# Substitutions in an antibody Fv against a Nocardioides acyl-CoA thioesterase

The target is an acyl-CoA thioesterase from Nocardioides massiliensis, of a class of enzymes that hydrolyse thioesters of coenzyme A. The site spans several strands, their adjoining loops and a helical stretch near the C-terminus.

Target sequence: MIDVDLVQIHFASYFRWMDLAYSRLLADLGHPLPAILADGRGTPVVDAQCTYLSPVGLGDVVDVCSRVERHGRSSYIVRHDFEHAGRAVATGQVTHVWAVLDGSGAMSEPVPDWIAAAAHSTGAGVRA

Starting Fv: VH: EVQLQQSGPELVKPGASVKISCKASGYTFTNLYVNWMKQSPEKSLEWIGEIIELFDIITDNQKFKAKATLTVDKSSSTAYMQLKSLTSEDSAVYYCARPLLDYWGQGTSVTVSS VL: DIVLTQSPASLAVSLGQRATISCRASESYGEYPSSYPQWYQQKPGQPPKVLIYAGDRLESGVPARFSGSGSGTDFSLNIHPVEEDDIAMYFCQQDNGEGMTFGGGTKLEIK

Computed backbone of the complex, before any changes:
């Protein structure tokens, strides 16, 4: 949980929160970002969107739930749902690419099985 | 809302080259990432490749590696595909699409006439 | 390369009835439903439009009368009830990470 609050939350705070929530999501999946980078891989962002539903103020506690929602060949979408006091306050979607980084450039690769499994667990779940 | 606007129809002679454009709009602080597809007159669809602006990443279907060259112009948010050494087998409608193929441009018809 | 075989190639269905389009993969290509085929509708002169992703997930804005099912190598698109607006070509598509391939298409007509 991140409290970035003075008077009103700036929209840029949600993007920073999505970055932090993403790092936690990867760690929870057993693949922390430092280990991915050490293996010569990266997960660069190619698109990011955030929809603001209601404002939050100084001292408000904002909860975030993050999940892999969908994937293609080498790209995947991570969804972030933000809540304050049980009320939805923002939603975000960040599109990542699974990439090999080799000092001189990058190449995309198919998403690894554990990303596909994560999308299956959340997207194929018994949600209402 | 993201839009992909492709260049207009091309009628060309065998052996010529053609360059198809795909201009993206409606993105929020993103880098261009497009896929290219070929749809033959009999309606079969084939993936040509992808290009990702952020790291100049190009992934080609091996079948099209000698035929198609993918580029991007960062200043105009436009992806390009150049088809060279055209034959009648290259006559098709060519599409650009988003990474998940969930939105496609309107298509560019290429007709190679002898 | 994984070959996707759609059947039938052409289908005529009465208004209000059920249309079923089959997509069979030449080999099992995905272990997770999140990788299951995507289905497209294509009307004349238009680009393909996504209907279903991950085998059975409805794309936003697509009517609930479209549904997908299947596993392993056998997948289906169902349209029930069929409406006149459904006259189109339908394609399945897979992405096994080695390359994207598409089914040959199914033309749906109204009797």

All structures and binding effects described here are computed, not measured. Heavy- and light-chain residues carry the prefixes H: and L:, target residues carry none, and numbering is sequential along each chain. Each design is built on and compared with the baseline, the best design so far.

Design 1. L:Glu98 to Asp shortens an acidic side chain in CDR-L3 that has no steady target contact. The substitution is expected to help and enters the baseline. L:Asp98 only grazes Arg73, but L:Met100 now packs on that arginine, H:Glu50 gains a hydrogen bond to Ser74, and an unfavourable approach between L:Glu31 and Asp113 disappears. The benefit is probably indirect, arising from a small adjustment of the loops.

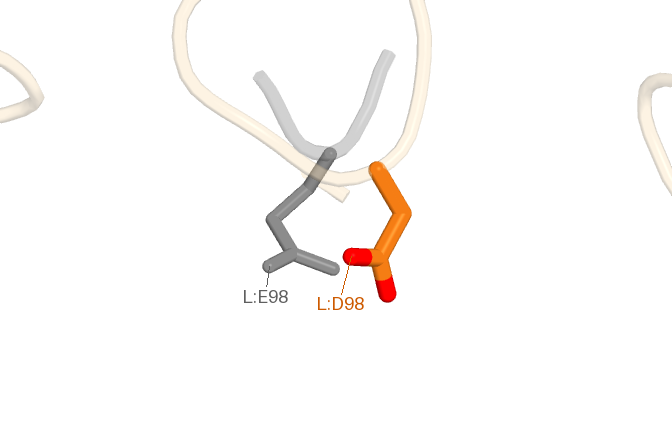
L:Glu98 to Asp, with the old side chain in gray and the new in orange; target residues, blue in these close-ups, are too distant to appear. In every panel, a dashed line is a polar contact in that particular model; some don't hold up in repeat predictions, and the text doesn't count them.

Design 2. L:Tyr32 to Ile replaces a CDR-L1 ring that rests on the helical residues Ala116 and Ala117. The change is predicted to be tolerated, without gain, and the baseline stands. Isoleucine packs on Asp113 and Ala116, suggesting that this surface does not require an aromatic partner.

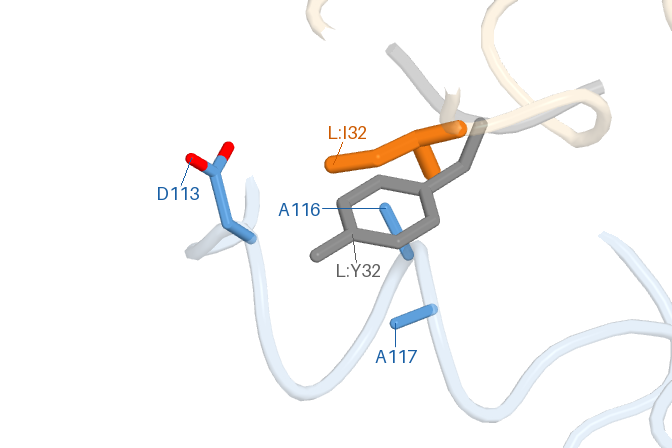
L:Tyr32 to Ile beside Asp113, Ala116 and Ala117.

Design 3. H:Asp102 to Asn removes a charge from CDR-H3, where the aspartate only brushes Arg70. The design performs about as well as the baseline in silico and is not retained. Asparagine lightly touches Arg70 and Ile77. Elsewhere, CDR-H1 gains packing on Phe15, Asp47 and Gln49, while contacts with Ser74 and Ser108 are lost. The charge appears dispensable.

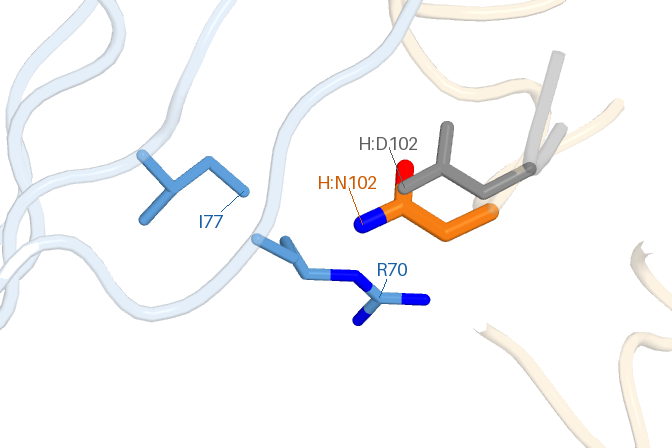
H:Asp102 to Asn near Arg70 and Ile77.

Design 4. H:Ile52 to Tyr enlarges a CDR-H2 residue that packs on Val97. Predicted binding is essentially unchanged, so isoleucine stays. Tyrosine keeps the Val97 contact, reaches Pro44 and Val46, and hydrogen-bonds to the Val45 backbone. The accompanying loss of the bond between H:Glu50 and Ser74 may offset these additions.

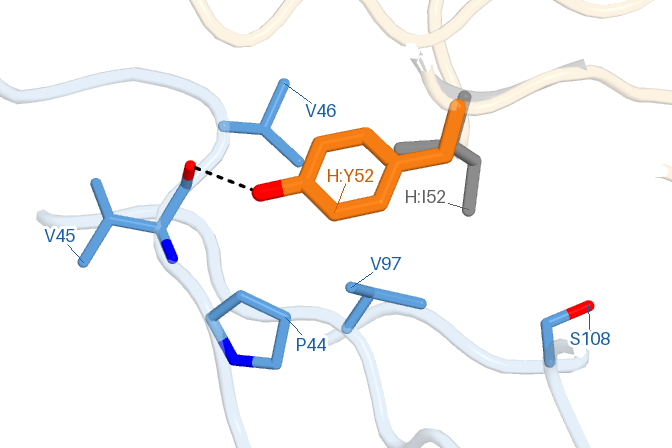
H:Ile52 to Tyr with Pro44, Val45, Val46, Val97 and Ser108.

Design 5. H:Asp102 to Tyr puts a ring at the position that skims Arg70. This design is expected to be a weaker binder and is dropped. Tyrosine hydrogen-bonds to Arg70 and packs on it and Ile77, but L:Met100 loses its contact with Arg73. Since asparagine is tolerated, bulk is a likelier cause than the missing charge.

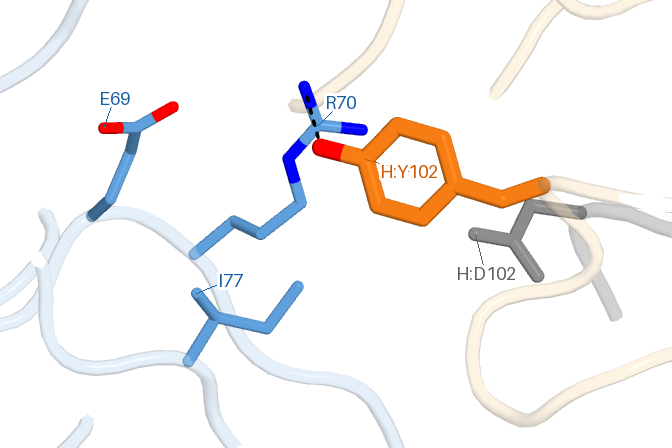
H:Asp102 to Tyr with Glu69, Arg70 and Ile77.

Design 6. H:Glu50 to Arg and L:Asp95 to Lys reverse two charges. The glutamate forms a salt bridge with Arg73 and hydrogen bonds with Ser74 and Ser108; the aspartate packs on Gly72 and Arg73 and bonds to the Arg73 backbone. The pair is predicted to be severely damaging and is discarded. No reliable binding geometry emerges. Two positive charges around Arg73 plausibly turn attraction into repulsion, although their separate effects are unknown.

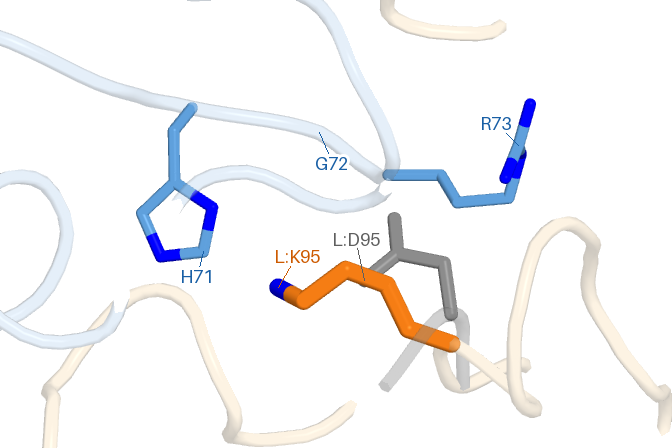
L:Asp95 to Lys, overlaid on the earlier design's pose, with His71, Gly72 and Arg73.

Design 7. L:Arg57 to Phe alters a CDR-L2 residue in marginal contact with His120. By the model, binding is about as likely as before, and the baseline is kept. The ring packs on His120, Gly125 and Arg127, while H:Leu100 loses Ile77. Contacts with the target's possibly mobile tail may be worth little.

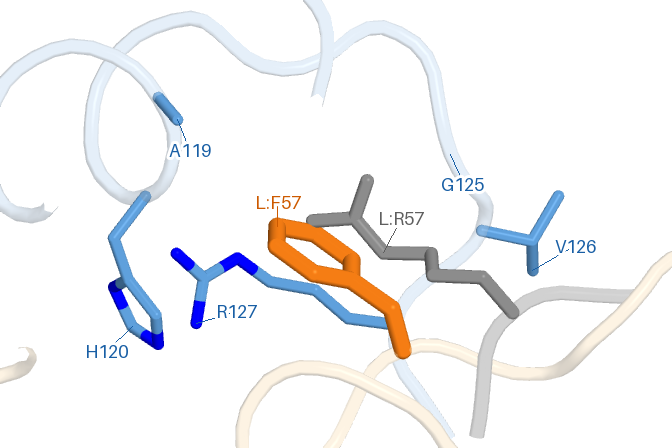
L:Arg57 to Phe with Ala119, His120, Gly125, Val126 and Arg127.

Design 8. L:Tyr32 to Asp is combined with L:Asp95 to Tyr. The former position packs on Ala116 and Ala117, and the latter on Gly72 and Arg73, with a bond to the Arg73 backbone. Together they are predicted to be neutral, and neither is carried forward. L:Asp32 packs on Ala116 and His120 and bonds to the Ala117 backbone; L:Tyr95 keeps the packing but loses the hydrogen bond. An acid at L:95 thus seems inessential, though the two changes could compensate for each other.

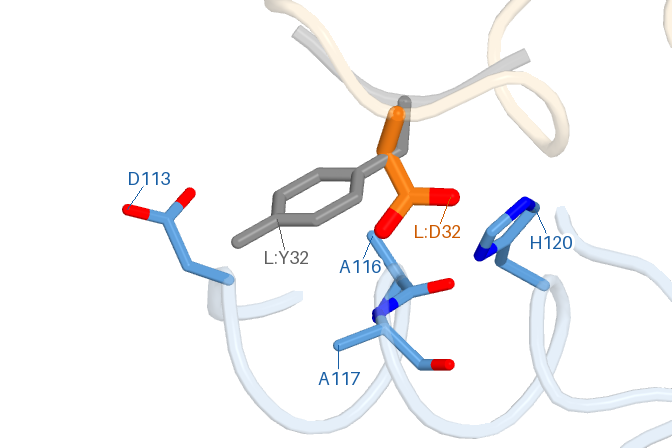
L:Tyr32 to Asp with Asp113, Ala116, Ala117 and His120.

Design 9. L:Ser34 to Gly strips the side chain from a CDR-L1 residue that hydrogen-bonds to His71 and the Ala116 backbone. The result matches the baseline in silico and does not replace it. Glycine makes no persistent contact. The lost bonds may contribute little because water can satisfy the same polar groups.

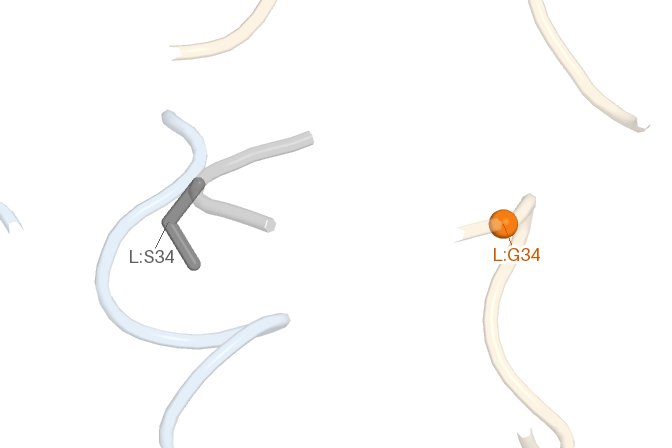
L:Ser34 to Gly, with the old binder overlaid on the new pose and no target residue near enough to draw.

Design 10. H:Asn31 to Ile and L:Ser35 to Leu make two polar positions hydrophobic. The asparagine, in CDR-H1, lightly contacts Val45 and Val46, and the serine, in CDR-L1, hydrogen-bonds to His71. The combination is expected to hurt and is set aside. H:Ile31 packs on Val46 and forms a backbone-to-backbone bond with it, whereas L:Leu35 only grazes His71 and Ala116. L:Met100 loses Arg73. This design alone cannot assign the cost to either substitution.

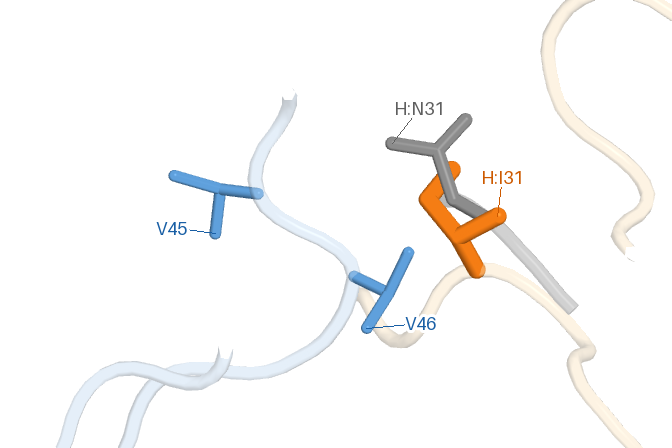
H:Asn31 to Ile beside Val45 and Val46.

Design 11. L:Ser35 to Leu is now made alone, again replacing a hydrogen-bond partner of His71. It outperforms the baseline in silico and is adopted. Leucine has no stable target contact, so it may act by reshaping CDR-L1. The L:Glu31 backbone gains a bond to Asp113 and H:Phe55 gains packing on Val45 and Val46, but several other contacts vanish, leaving the gain only partly explained. The comparison points to H:Ile31 as the liability in design 10.

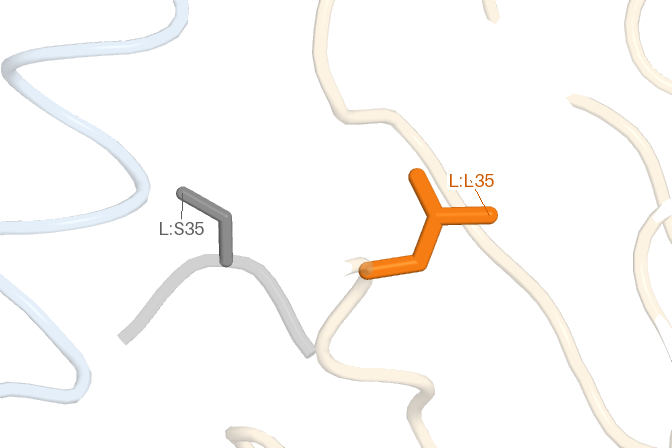
L:Ser35 to Leu, with the old binder overlaid on the new pose and no target residue near enough to draw.

Design 12. H:Leu100 to Phe accompanies L:Gly97 to Lys. The leucine, in CDR-H3, packs on Arg70 and His71, and the glycine, in CDR-L3, sits at the edge of Pro110 and Val111. The pair is predicted to be advantageous, and both enter the baseline. H:Phe100 keeps the leucine's contacts and adds Gly72, Ser75, Tyr76, Ile77 and Thr95. L:Lys97 packs on Asp113 and bonds to it through its own backbone. Elsewhere, H:Tyr33 gains a bond to Ser75 and L:Tyr53 one to Glu69. The broad ring plausibly covers the strand surface better, but neither substitution is tested alone.

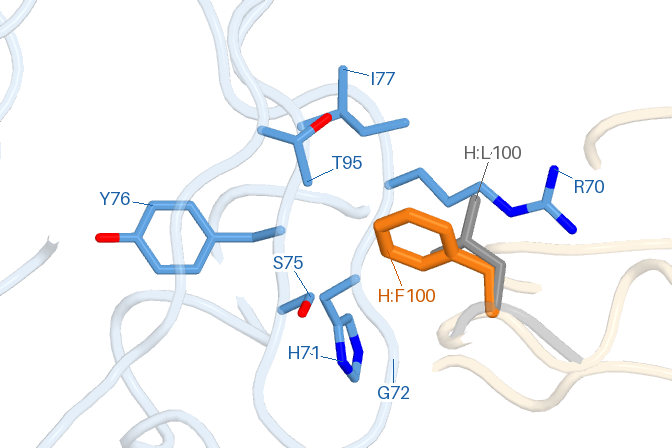
H:Leu100 to Phe with Arg70, His71, Gly72, Ser75, Tyr76, Ile77 and Thr95.

Design 13. H:Pro99 to His changes the preceding CDR-H3 residue, which lightly touches Gly72, Arg73 and Ser75. The design is less likely to bind, by the model, and proline is retained. Histidine hydrogen-bonds to Ser75, but H:Tyr33 loses its own bond to that serine and H:Phe100 loses Thr95. The compact, rigid proline probably helps position both rings.

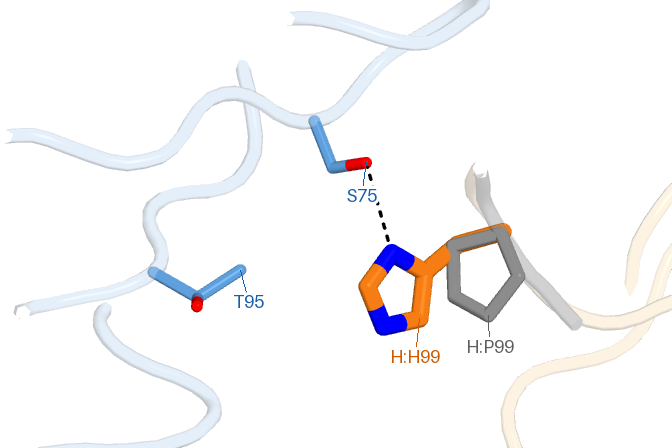
H:Pro99 to His near Ser75 and Thr95.

Design 14. L:Lys97 to Thr removes the positive charge from a residue that packs on Asp113 and bonds to it through the backbone. No appreciable change in binding is predicted, and lysine stays. Threonine preserves both interactions and adds packing on Pro112, suggesting that backbone placement matters more here than charge.

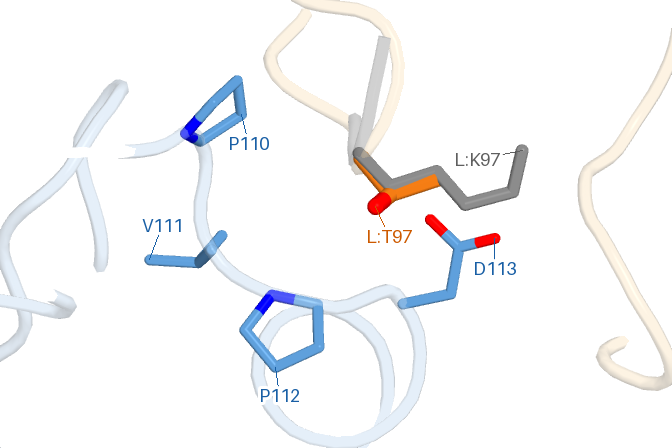
L:Lys97 to Thr with Pro110, Val111, Pro112 and Asp113.

Design 15. L:Asn96 to Gly removes a CDR-L3 side chain that skirts Pro110, Val111 and Asp113. The substitution is predicted to be tolerated but brings no improvement, so the baseline holds. Glycine keeps only a slight contact with Pro110, consistent with a peripheral position.

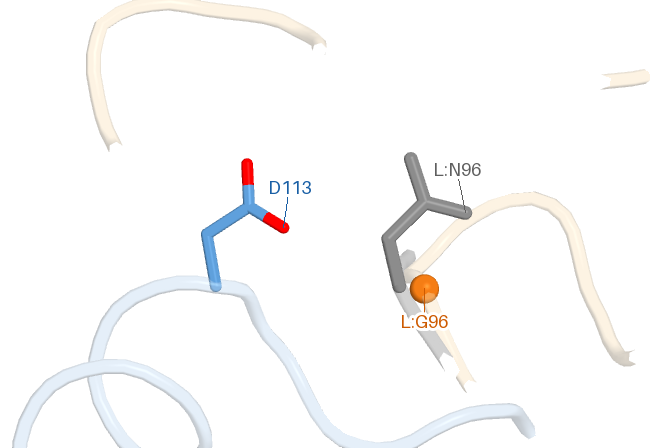
L:Asn96 to Gly near Asp113.

Design 16. L:Met100 to Phe replaces a flexible CDR-L3 side chain that packs on Arg73. The design underperforms in silico and is not kept. Phenylalanine packs on Gly72 and Arg73, and L:Asp95 gains contact with His71. The contacts do not explain the decline, though a rigid ring may fit less well beside the arginine.

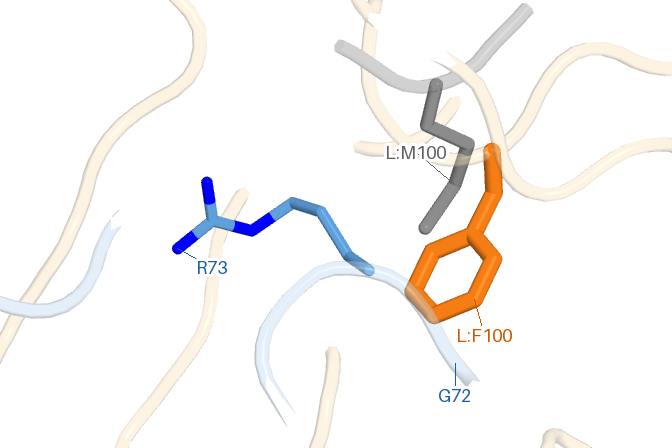
L:Met100 to Phe beside Gly72 and Arg73.

Design 12 is the best overall, carrying L:Glu98 to Asp, L:Ser35 to Leu, H:Leu100 to Phe and L:Gly97 to Lys. It is expected to be a much stronger binder than the starting Fv, and its interface is modelled with confidence.

Final Fv: VH: EVQLQQSGPELVKPGASVKISCKASGYTFTNLYVNWMKQSPEKSLEWIGEIIELFDIITDNQKFKAKATLTVDKSSSTAYMQLKSLTSEDSAVYYCARPFLDYWGQGTSVTVSS VL: DIVLTQSPASLAVSLGQRATISCRASESYGEYPSLYPQWYQQKPGQPPKVLIYAGDRLESGVPARFSGSGSGTDFSLNIHPVEEDDIAMYFCQQDNKDGMTFGGGTKLEIK

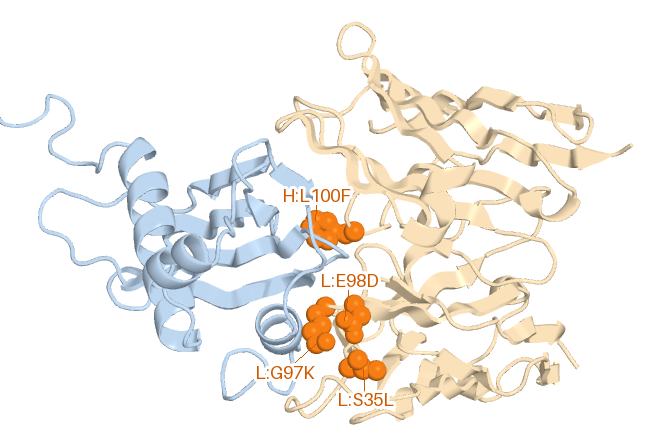
The final complex, with the target in pale blue, the binder in pale orange and side chains that differ from the start as orange spheres.

The predictions favor an interface centred on the target's Arg70 to Ile77 segment. Arg73 takes an acidic partner at H:Glu50, with packing from H:Trp47, L:Asp95 and the flexible L:Met100. Arg70 forms a salt bridge with L:Glu59. The adjoining strand surface accommodates an aromatic ring at H:100, preferably preceded by proline. On one flank, H:Tyr33, H:Ile52, H:Leu54 and H:Phe55 supply hydrophobic cover for Pro44, Val45, Val46 and Val97, while H:Ile57 and H:Thr59 engage Ala106 to Ser108. Several of these positions are never varied, so their roles rest on modelled contacts alone.

Toward the helix, the predictions are more permissive: L:32, L:34, L:57, L:96 and L:97 all accept different side chains, and both residues that reach Asp113 steadily from L:97 bond through the backbone. Leucine at L:35 and aspartate at L:98 are favored despite little direct contact. The predictions disfavor paired positive charges around Arg73, a bulky ring at H:102 or L:100, histidine at H:99 and, by inference, isoleucine at H:31. Added contacts often bring no predicted gain, particularly when existing ones nearby are lost.